The target was the DUF2505 domain-containing protein from Corynebacterium bovis.

Target sequence: MTTHTENTATVTHPVETVHATLRDRGYWEFETAHLTEEPGEVASFTDGETVTVVLNELLPAASLPNAVRSMVPQGLKTVRTVTVGPLTDGTAEGTTATEITGAPVAFSADTTLRGEGDSTTLTARSEVTVKIPLMGSKIEGKIAGALGEVVEGQAALIARYIAGER

Starting minibinder: EEKLSKEELEELIDKGVEIVAKIVKENPSPLTQKWFRGFLAIMMIILELQVNSKEGFTRKEVEEIIKEYVKNLKEEIKKQ

The predicted pose of the binder on its target:
């Protein structure tokens, strides 16, 4: 069962700057929580016409509620794969995909950056797949709607990185 | 206490997602982004157990899990 939704956010920086930021390995090192005791890592970074980034994250079992620790004794391991395509005529396309080990959910999105003067609109056309048989679309839709807050959070992180708030 | 229905659990998850999403919006950081993904993962694991097992969670247990997760997240934010 899959659900699609579209969420947008604005970064108050020119698209050339936002695009360069998303193609910068340093941004992804910042984005993977290097400021915590369990920072993520940039597992791979391939520069080319399209940048491909693979990110690993761990949320340790000790951080989780007691009642669920036995279900995920190694913690929650997340792998995110991001692509950022070339900027053409003020627009760039990309993708995201997120897998969480042991969890019956996957997230993916087609993303677009579009420049409008000194601002950039980030659009994510997201698909949430709940890997549980016979699930209705309601929970997938609610999760997909909540991804709007994540997209806004992403836009804020991009702006922080550009401003040097690392 | 009895096992939650699927619909009841979905409602609790919806409320939990709203709470955590608001925290993420108000505290945009790599930490809160990571914890939001973790929250979704935990909620879906619980949902899978409820659907596929006779030994799922009660309402009280799910509410306590959500509350503890939010408490732990807020504590981690303070360490920033």
């Amino acid at each position: 069962m899959t659900t699609h939704t579209e969420n947008t956010a604005t970064v108050t920086h020119p698209v050339e700057t936002v695009h360069a930021t998303l193609r910068d390995r340093g941004y992804w090192e910042f984005e993977t929580a290097h400021l915590t005791e369990e920072p993520g890592e940039v597992a791979s970074f391939t520069d080319g016409e399209t940048v491909t980034v693979v990110l690993n994250e761990l949320l340790p079992a000790a951080s989780l509620p007691n009642a669920v620790r036995s279900m995920v004794p190694q913690g929650l391991k997340t792998v995110r794969t991001v692509t950022v395509g070339p900027l053409t005529d003020g627009t760039a396309e990309g993708t995201t995909a997120t897998e969480i080990t042991g969890a019956p959910v996957a997230f993916s999105a087609d993303t677009t950056l579009r420049g409008e003067g000194d601002s950039t609109t980030l659009t994510a056309r997201s698909e949430v797949t709940v890997k549980i048989p016979l699930m209705g679309s309601k929970i997938e839709g609610k999760i997909a709607g909540a991804l709007g807050e994540v997209v806004e959070g992403q836009a804020a992180l991009i702006a922080r990185y550009i401003a040097g708030e690392r | 206490e009895e096992k939650l229905s699927k619909e009841e659990l979905e409602e609790l998850i919806d409320k939990g997602v709203e709470i955590v999403a608001k925290i993420v919006k108000e505290n945009p950081s790599p930490l809160t982004q990571k914890w939001f993904r973790g929250f979704l993962a935990i909620m879906m694991i619980i949902l899978e157990l409820q659907v596929n097992s006779k030994e799922g969670f009660t309402r009280k247990e799910v509410e306590e899990i959500i509350k503890e997760y939010v408490k732990n997240l807020k504590e981690e934010i303070k360490k920033q």

Every structure and binding outcome here was computed, and none was measured.

## Variant 1: Glu76Lys

For this binder, Glu76Lys was predicted to hinder binding severely. Neither side chain, on the binder's third helix, made steady contact with the target, yet the binder docked differently. Local contacts did not explain the loss, and the starting design remained the parent.

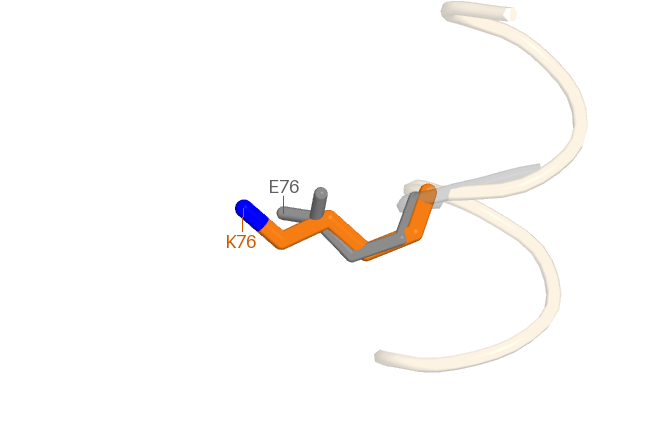
Glu76Lys in the variant's pose, with the old side chain gray, the new one orange and no target residue (blue in these close-ups) near enough to draw. Throughout, dashed lines are the polar contacts of just the one model drawn; the text counts only contacts that most of the models share.

## Variant 2: Asp14Gln

The modelled interface after Asp14Gln was far less stable. On the first helix, aspartate had rested against target Lys142, while glutamine met target Ala67 in a different pose. Removing a negative charge beside that lysine may have cost an attraction that helped orient the binder.

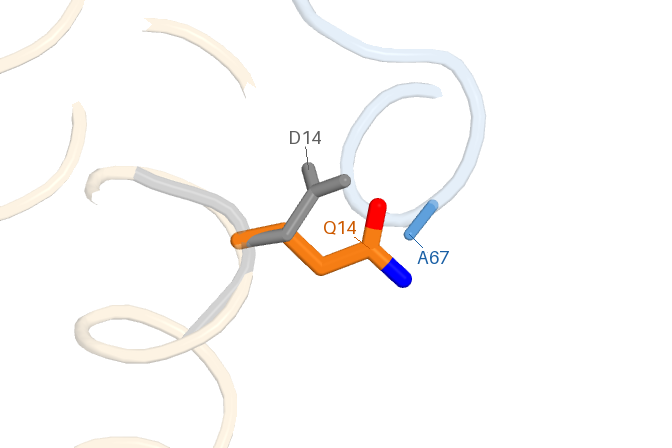
Asp14Gln in the variant's pose, with target Ala67.

## Variant 3: Asp14Gln + Gln33Val + Ile46Val

According to the prediction, Asp14Gln + Gln33Val + Ile46Val made the binder worse at holding the target. The pose changed, and binder Gln14 only grazed target Ala67. On the second helix, Gln33 had brushed target Val150, Gly153, Gln154 and Leu157, and Ile46 had brushed target Val68; neither shorter valine kept a steady contact. The setback was milder than with Asp14Gln alone, for reasons the contacts did not reveal.

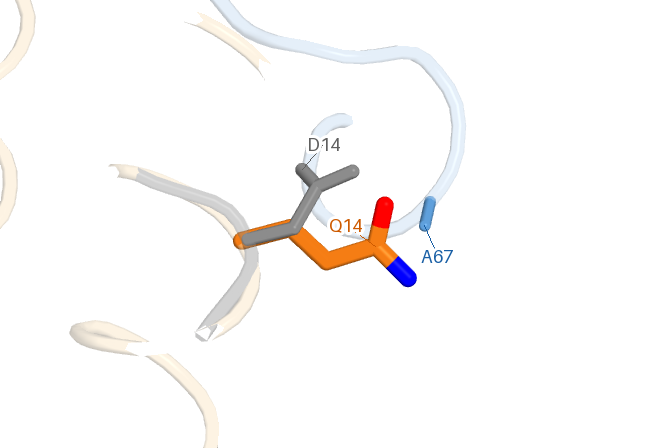
Asp14Gln in the triple variant's pose, with target Ala67.

## Variant 4: Glu68Pro

In predicted binding, Glu68Pro left the binder far inferior to the parent. Glutamate had lain against target Pro65 and hydrogen-bonded to the backbone of target Asn66. With proline, no reliable docking emerged. Proline could not offer the same side-chain bond and, lacking a backbone NH, probably also distorted the third helix.

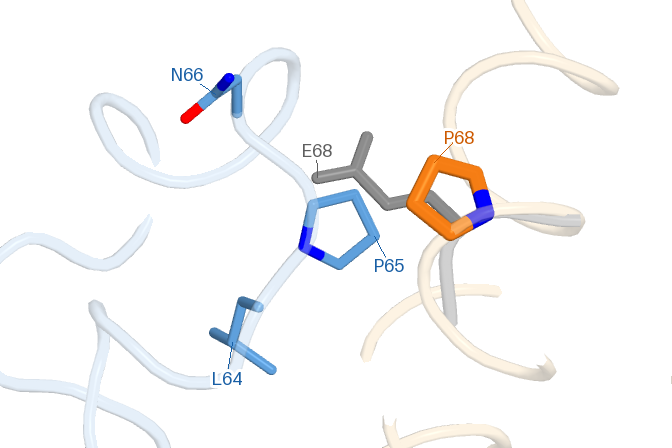
Glu68Pro overlaid on the parent's pose, with target Leu64, Pro65 and Asn66.

## Variant 5: Val17Ile + Ile42Asp + Tyr69Ser

Val17Ile + Ile42Asp + Tyr69Ser sharply weakened predicted affinity, leaving no dependable pose. Binder Val17 had only skimmed target Ala146, but Ile42 had nestled among target Leu64, Val68 and Leu76, and Tyr69 had covered target Leu59, Leu64 and Pro65. Putting a charge into that greasy patch and removing an aromatic ring were both plausible causes, though neither was tested alone.

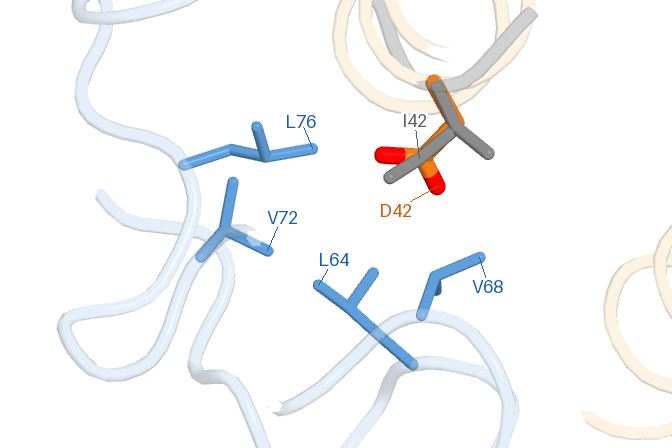
Ile42Asp overlaid on the parent's pose, with target Leu64, Val68, Val72 and Leu76.

## Variant 6: Glu10Val

Glu10Val was computed to hinder binding greatly. Glutamate, on the first helix, had leaned on target Ile139, whereas valine ended up against target Pro65 in another pose. A hydrophobic neighbor was evidently no guarantee that a short hydrophobic side chain would serve better.

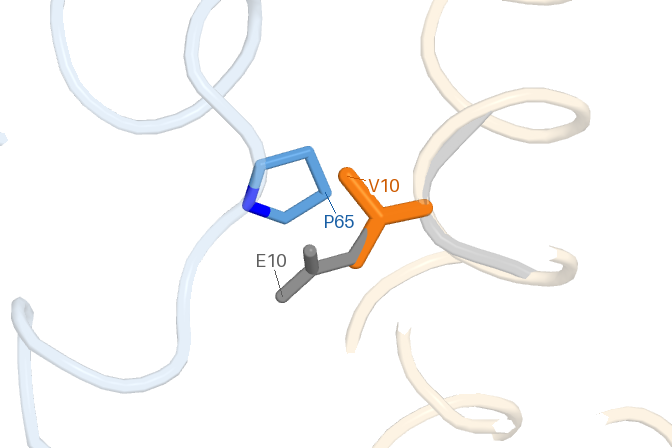
Glu10Val in the variant's pose, with target Pro65.

## Variant 7: Arg37Met + Ala41Tyr + Tyr69Leu

After Arg37Met + Ala41Tyr + Tyr69Leu, the predicted interface was much less stable. Binder Arg37 had formed a salt bridge with target Glu57, despite lying near the like-charged target Arg80; methionine instead touched target Val150. Tyrosine at 41 kept alanine's contacts with target Leu76 and Ile100 and added Thr78 and Phe107, while leucine at 69 retained only target Pro65.

The pose shifted, pulling binder Leu40 off target Phe107 and Ile143, and binder Lys34 off target Glu57. The bulky tyrosine may have displaced the second helix, but the lost salt bridge and reduced packing at 69 could equally have contributed.

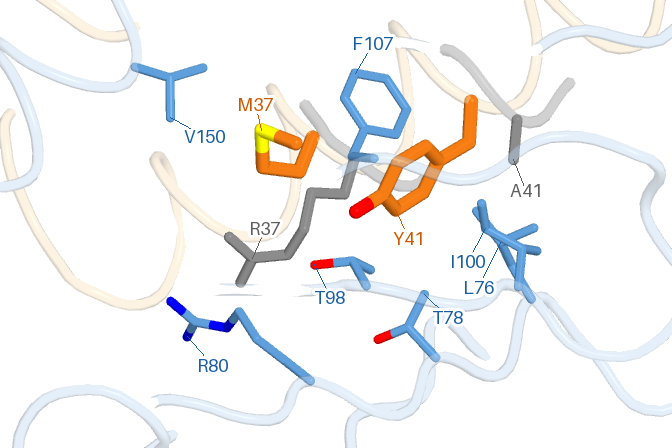
Ala41Tyr and Arg37Met, with target Leu76, Thr78, Arg80, Ile100, Phe107 and Val150.

## Variant 8: Leu31Glu

The prediction had Leu31Glu making the binder worse at holding the target. Leucine, early in the second helix, had rested on target Thr36; glutamate found no steady partner, and the binder docked differently. The acidic target loop bearing Glu37 and Glu38 may have repelled the added charge.

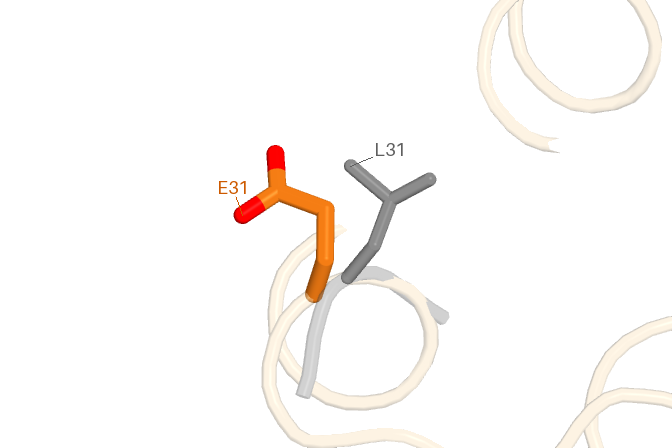
Leu31Glu in the variant's pose, with no target residue near enough to draw.

## Variant 9: Phe57Tyr

In modelled binding, Phe57Tyr made the binder superior to the parent. This loop residue kept its ring against target Met71 and gained a hydrogen bond to the backbone of target Ala67, presumably through the new hydroxyl. Binder Ile45 also gained contacts with target Met71 and Gly102. Adding a polar bond without sacrificing packing probably explained the gain, and this variant became the parent.

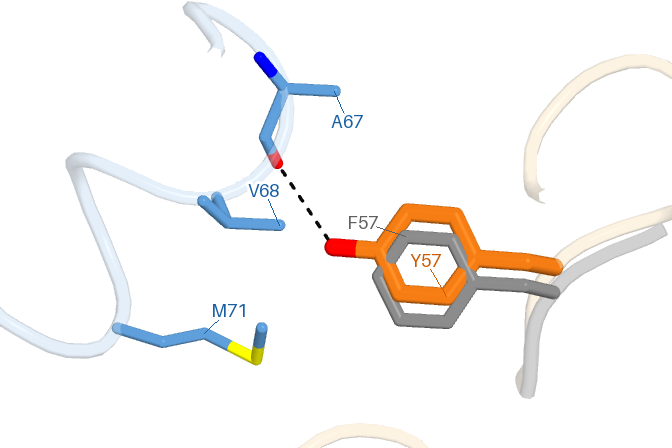
Phe57Tyr, with target Ala67, Val68 and Met71.

## Variant 10: Glu10Gln

Glu10Gln greatly weakened computed affinity. Glutamate had contacted target Met135 and Ile139; glutamine instead hydrogen-bonded to the backbone of target Leu134. The pose shifted, separating binder Lys6, Phe36 and Met44 from target Met135, Val150 and Ile143, respectively. Since both valine and the similarly sized glutamine fared badly, the negative charge may have mattered, although no salt bridge was evident.

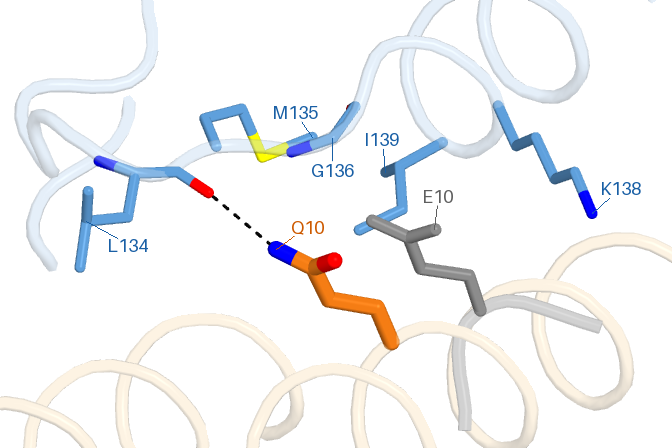
Glu10Gln, with target Leu134, Met135, Lys138 and Ile139.

## Variant 11: Leu31Gln

For this binder, Leu31Gln was predicted to be roughly binding-neutral. In this parent, leucine only brushed target His34 and Glu37, and glutamine only brushed target Ala33. Losses elsewhere, including binder Lys34's salt bridge to target Glu37, had little net effect, and the parent stayed. Charge, more than polarity, may thus have been glutamate's problem here, though the two swaps had different parents.

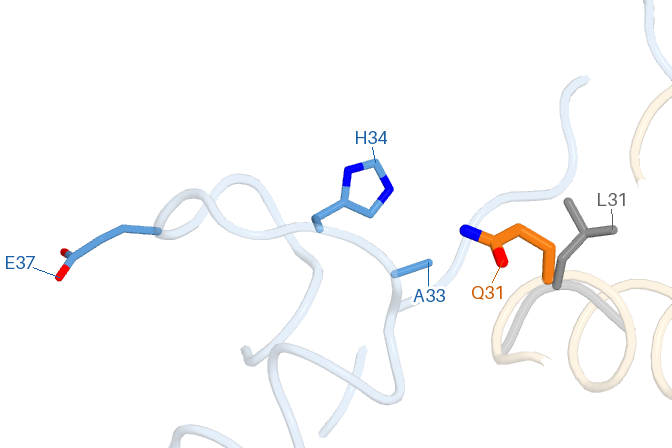
Leu31Gln, with target Ala33, His34 and Glu37.

## Variant 12: Glu10Arg + Glu48His + Val51Arg

The interface after Glu10Arg + Glu48His + Val51Arg was expected to be far less stable. Binder Glu10 had contacted target Met135 and Ile139, Glu48 and Val51 had both pressed on target Ile132, and Glu48 also met target Pro104. In a different pose, Arg10 paired with target Glu37 and bonded to the backbone of target Ser63, His48 grazed target Leu35 and Thr36, and Arg51 bonded to the backbone of target His34 and Thr36. These new polar links apparently could not replace the original packing, though no single swap could be blamed.

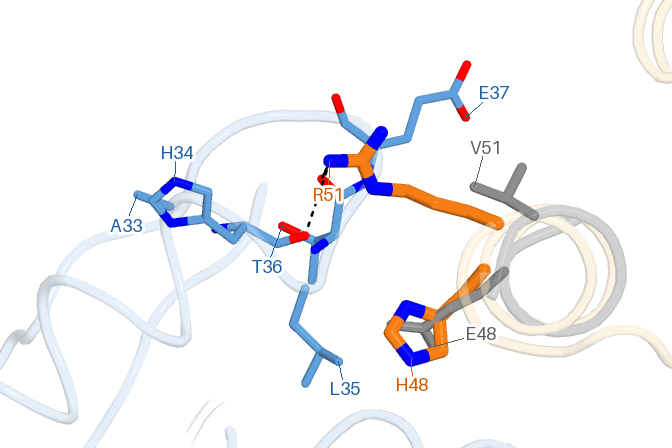
Val51Arg and Glu48His in the variant's pose, with target His34, Leu35, Thr36 and Glu37.

## Variant 13: Ala21Ser + Lys34Ile + Tyr57Lys

According to the prediction, Ala21Ser + Lys34Ile + Tyr57Lys made the binder about as good as before at holding the target. Serine at 21 sat more firmly against target Glu149. Isoleucine at 34 gave up lysine's salt bridge to target Glu37 and its bonds to the backbone of target Glu38 and Leu58, but lay against target His34, Glu57, Leu58 and Leu59. Lysine at 57 merely skimmed target Ala67 and Met71. The added packing may have offset the lost bonds, and the parent was retained.

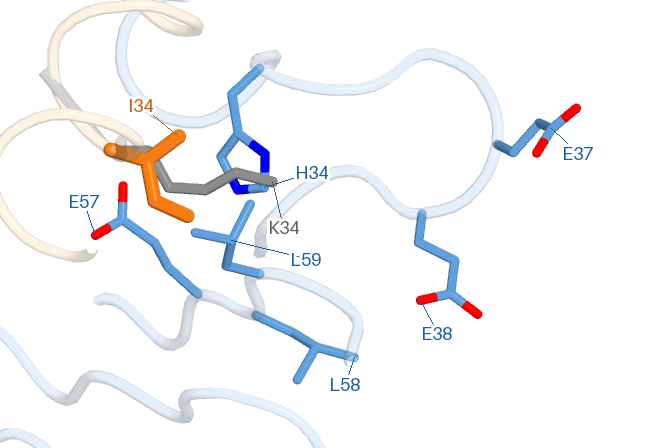
Lys34Ile, with target His34, Glu37, Glu38, Glu57, Leu58 and Leu59.

## Variant 14: Pro28Asp

Pro28Asp made the binder far inferior to the parent in predicted binding, with no trustworthy pose. Proline had only lightly touched target Gly153, Ala156, Leu157 and Arg160, too little to explain so large a loss. Its rigid ring may have shaped the loop leading into the binder's second helix.

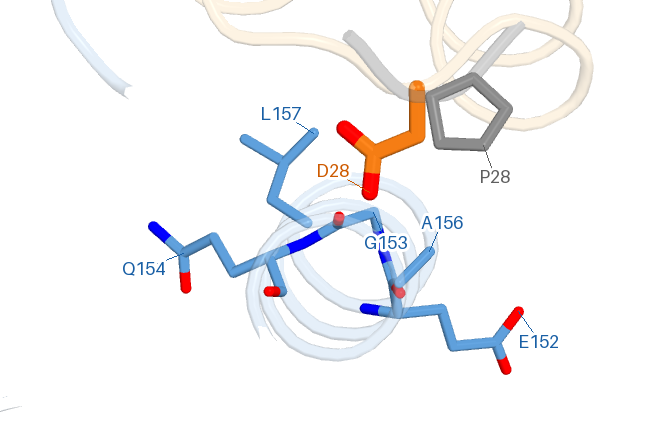
Pro28Asp overlaid on the parent's pose, with target Gly153, Gln154, Ala156 and Leu157.

## Variant 15: Ile42Leu + Leu49Asn + Glu76Lys

Ile42Leu + Leu49Asn + Glu76Lys improved predicted affinity. At binder position 76, an acid uncomfortably close to target Glu37 became a lysine bridging to target Glu37 and Glu38. Leucine at 42 kept only target Val68 among isoleucine's partners, and asparagine at 49 grazed target Met71 as leucine had. Binder Lys34 lost its bridge to target Glu37, and binder Tyr57 its hydrogen bond.

The new charge pairing was an appealing explanation, but Glu76Lys alone had badly hurt the starting design, so any benefit seemed to depend on context. All three swaps were carried forward.

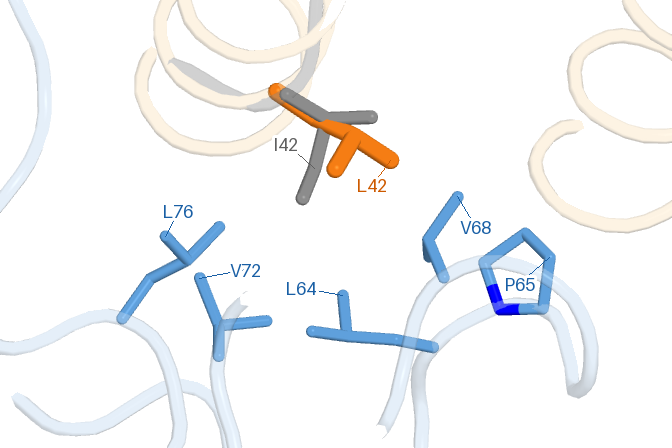
Ile42Leu, with target Leu64, Pro65, Val68, Val72 and Leu76.

## The resulting design

The best design combined Ile42Leu + Leu49Asn + Phe57Tyr + Glu76Lys. It had a confidently modelled interface and was predicted to bind far better than the start.

Final sequence: EEKLSKEELEELIDKGVEIVAKIVKENPSPLTQKWFRGFLALMMIILENQVNSKEGYTRKEVEEIIKEYVKNLKEKIKKQ

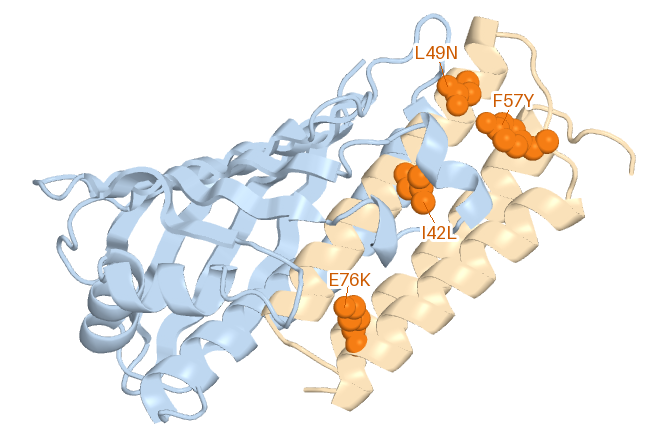
The final complex, with the target pale blue, the binder pale orange and side chains differing from the start as orange spheres.

## What the predictions favored

The predictions favored a largely hydrophobic second helix at the center of the interface. Binder Phe36, Leu40, Met44, Ile45 and Leu47 covered a target surface including Ala103, Val105, Phe107, Ile132, Ile143 and Val150, although these binder positions were never varied. A small residue at 41 and a nonpolar one at 42 appeared to suit it. Binder Tyr57 and Tyr69 supplied rings against target Met71 and the target patch of Leu59, Leu64 and Pro65, respectively.

Around that core, the preferred design placed positive side chains at binder 34, 37 and 76, facing target Glu37, Glu38 and Glu57, though Lys34 was replaceable in one combination. The predictions also favored keeping binder Glu10, Asp14, Pro28 and Glu68. They argued against an acid at 31, proline at 68 and, less certainly, charge at 42 or bulk at 41. Above all, they favored preserving the pose: every variant that shifted or docked differently fared worse, whatever new contacts it made.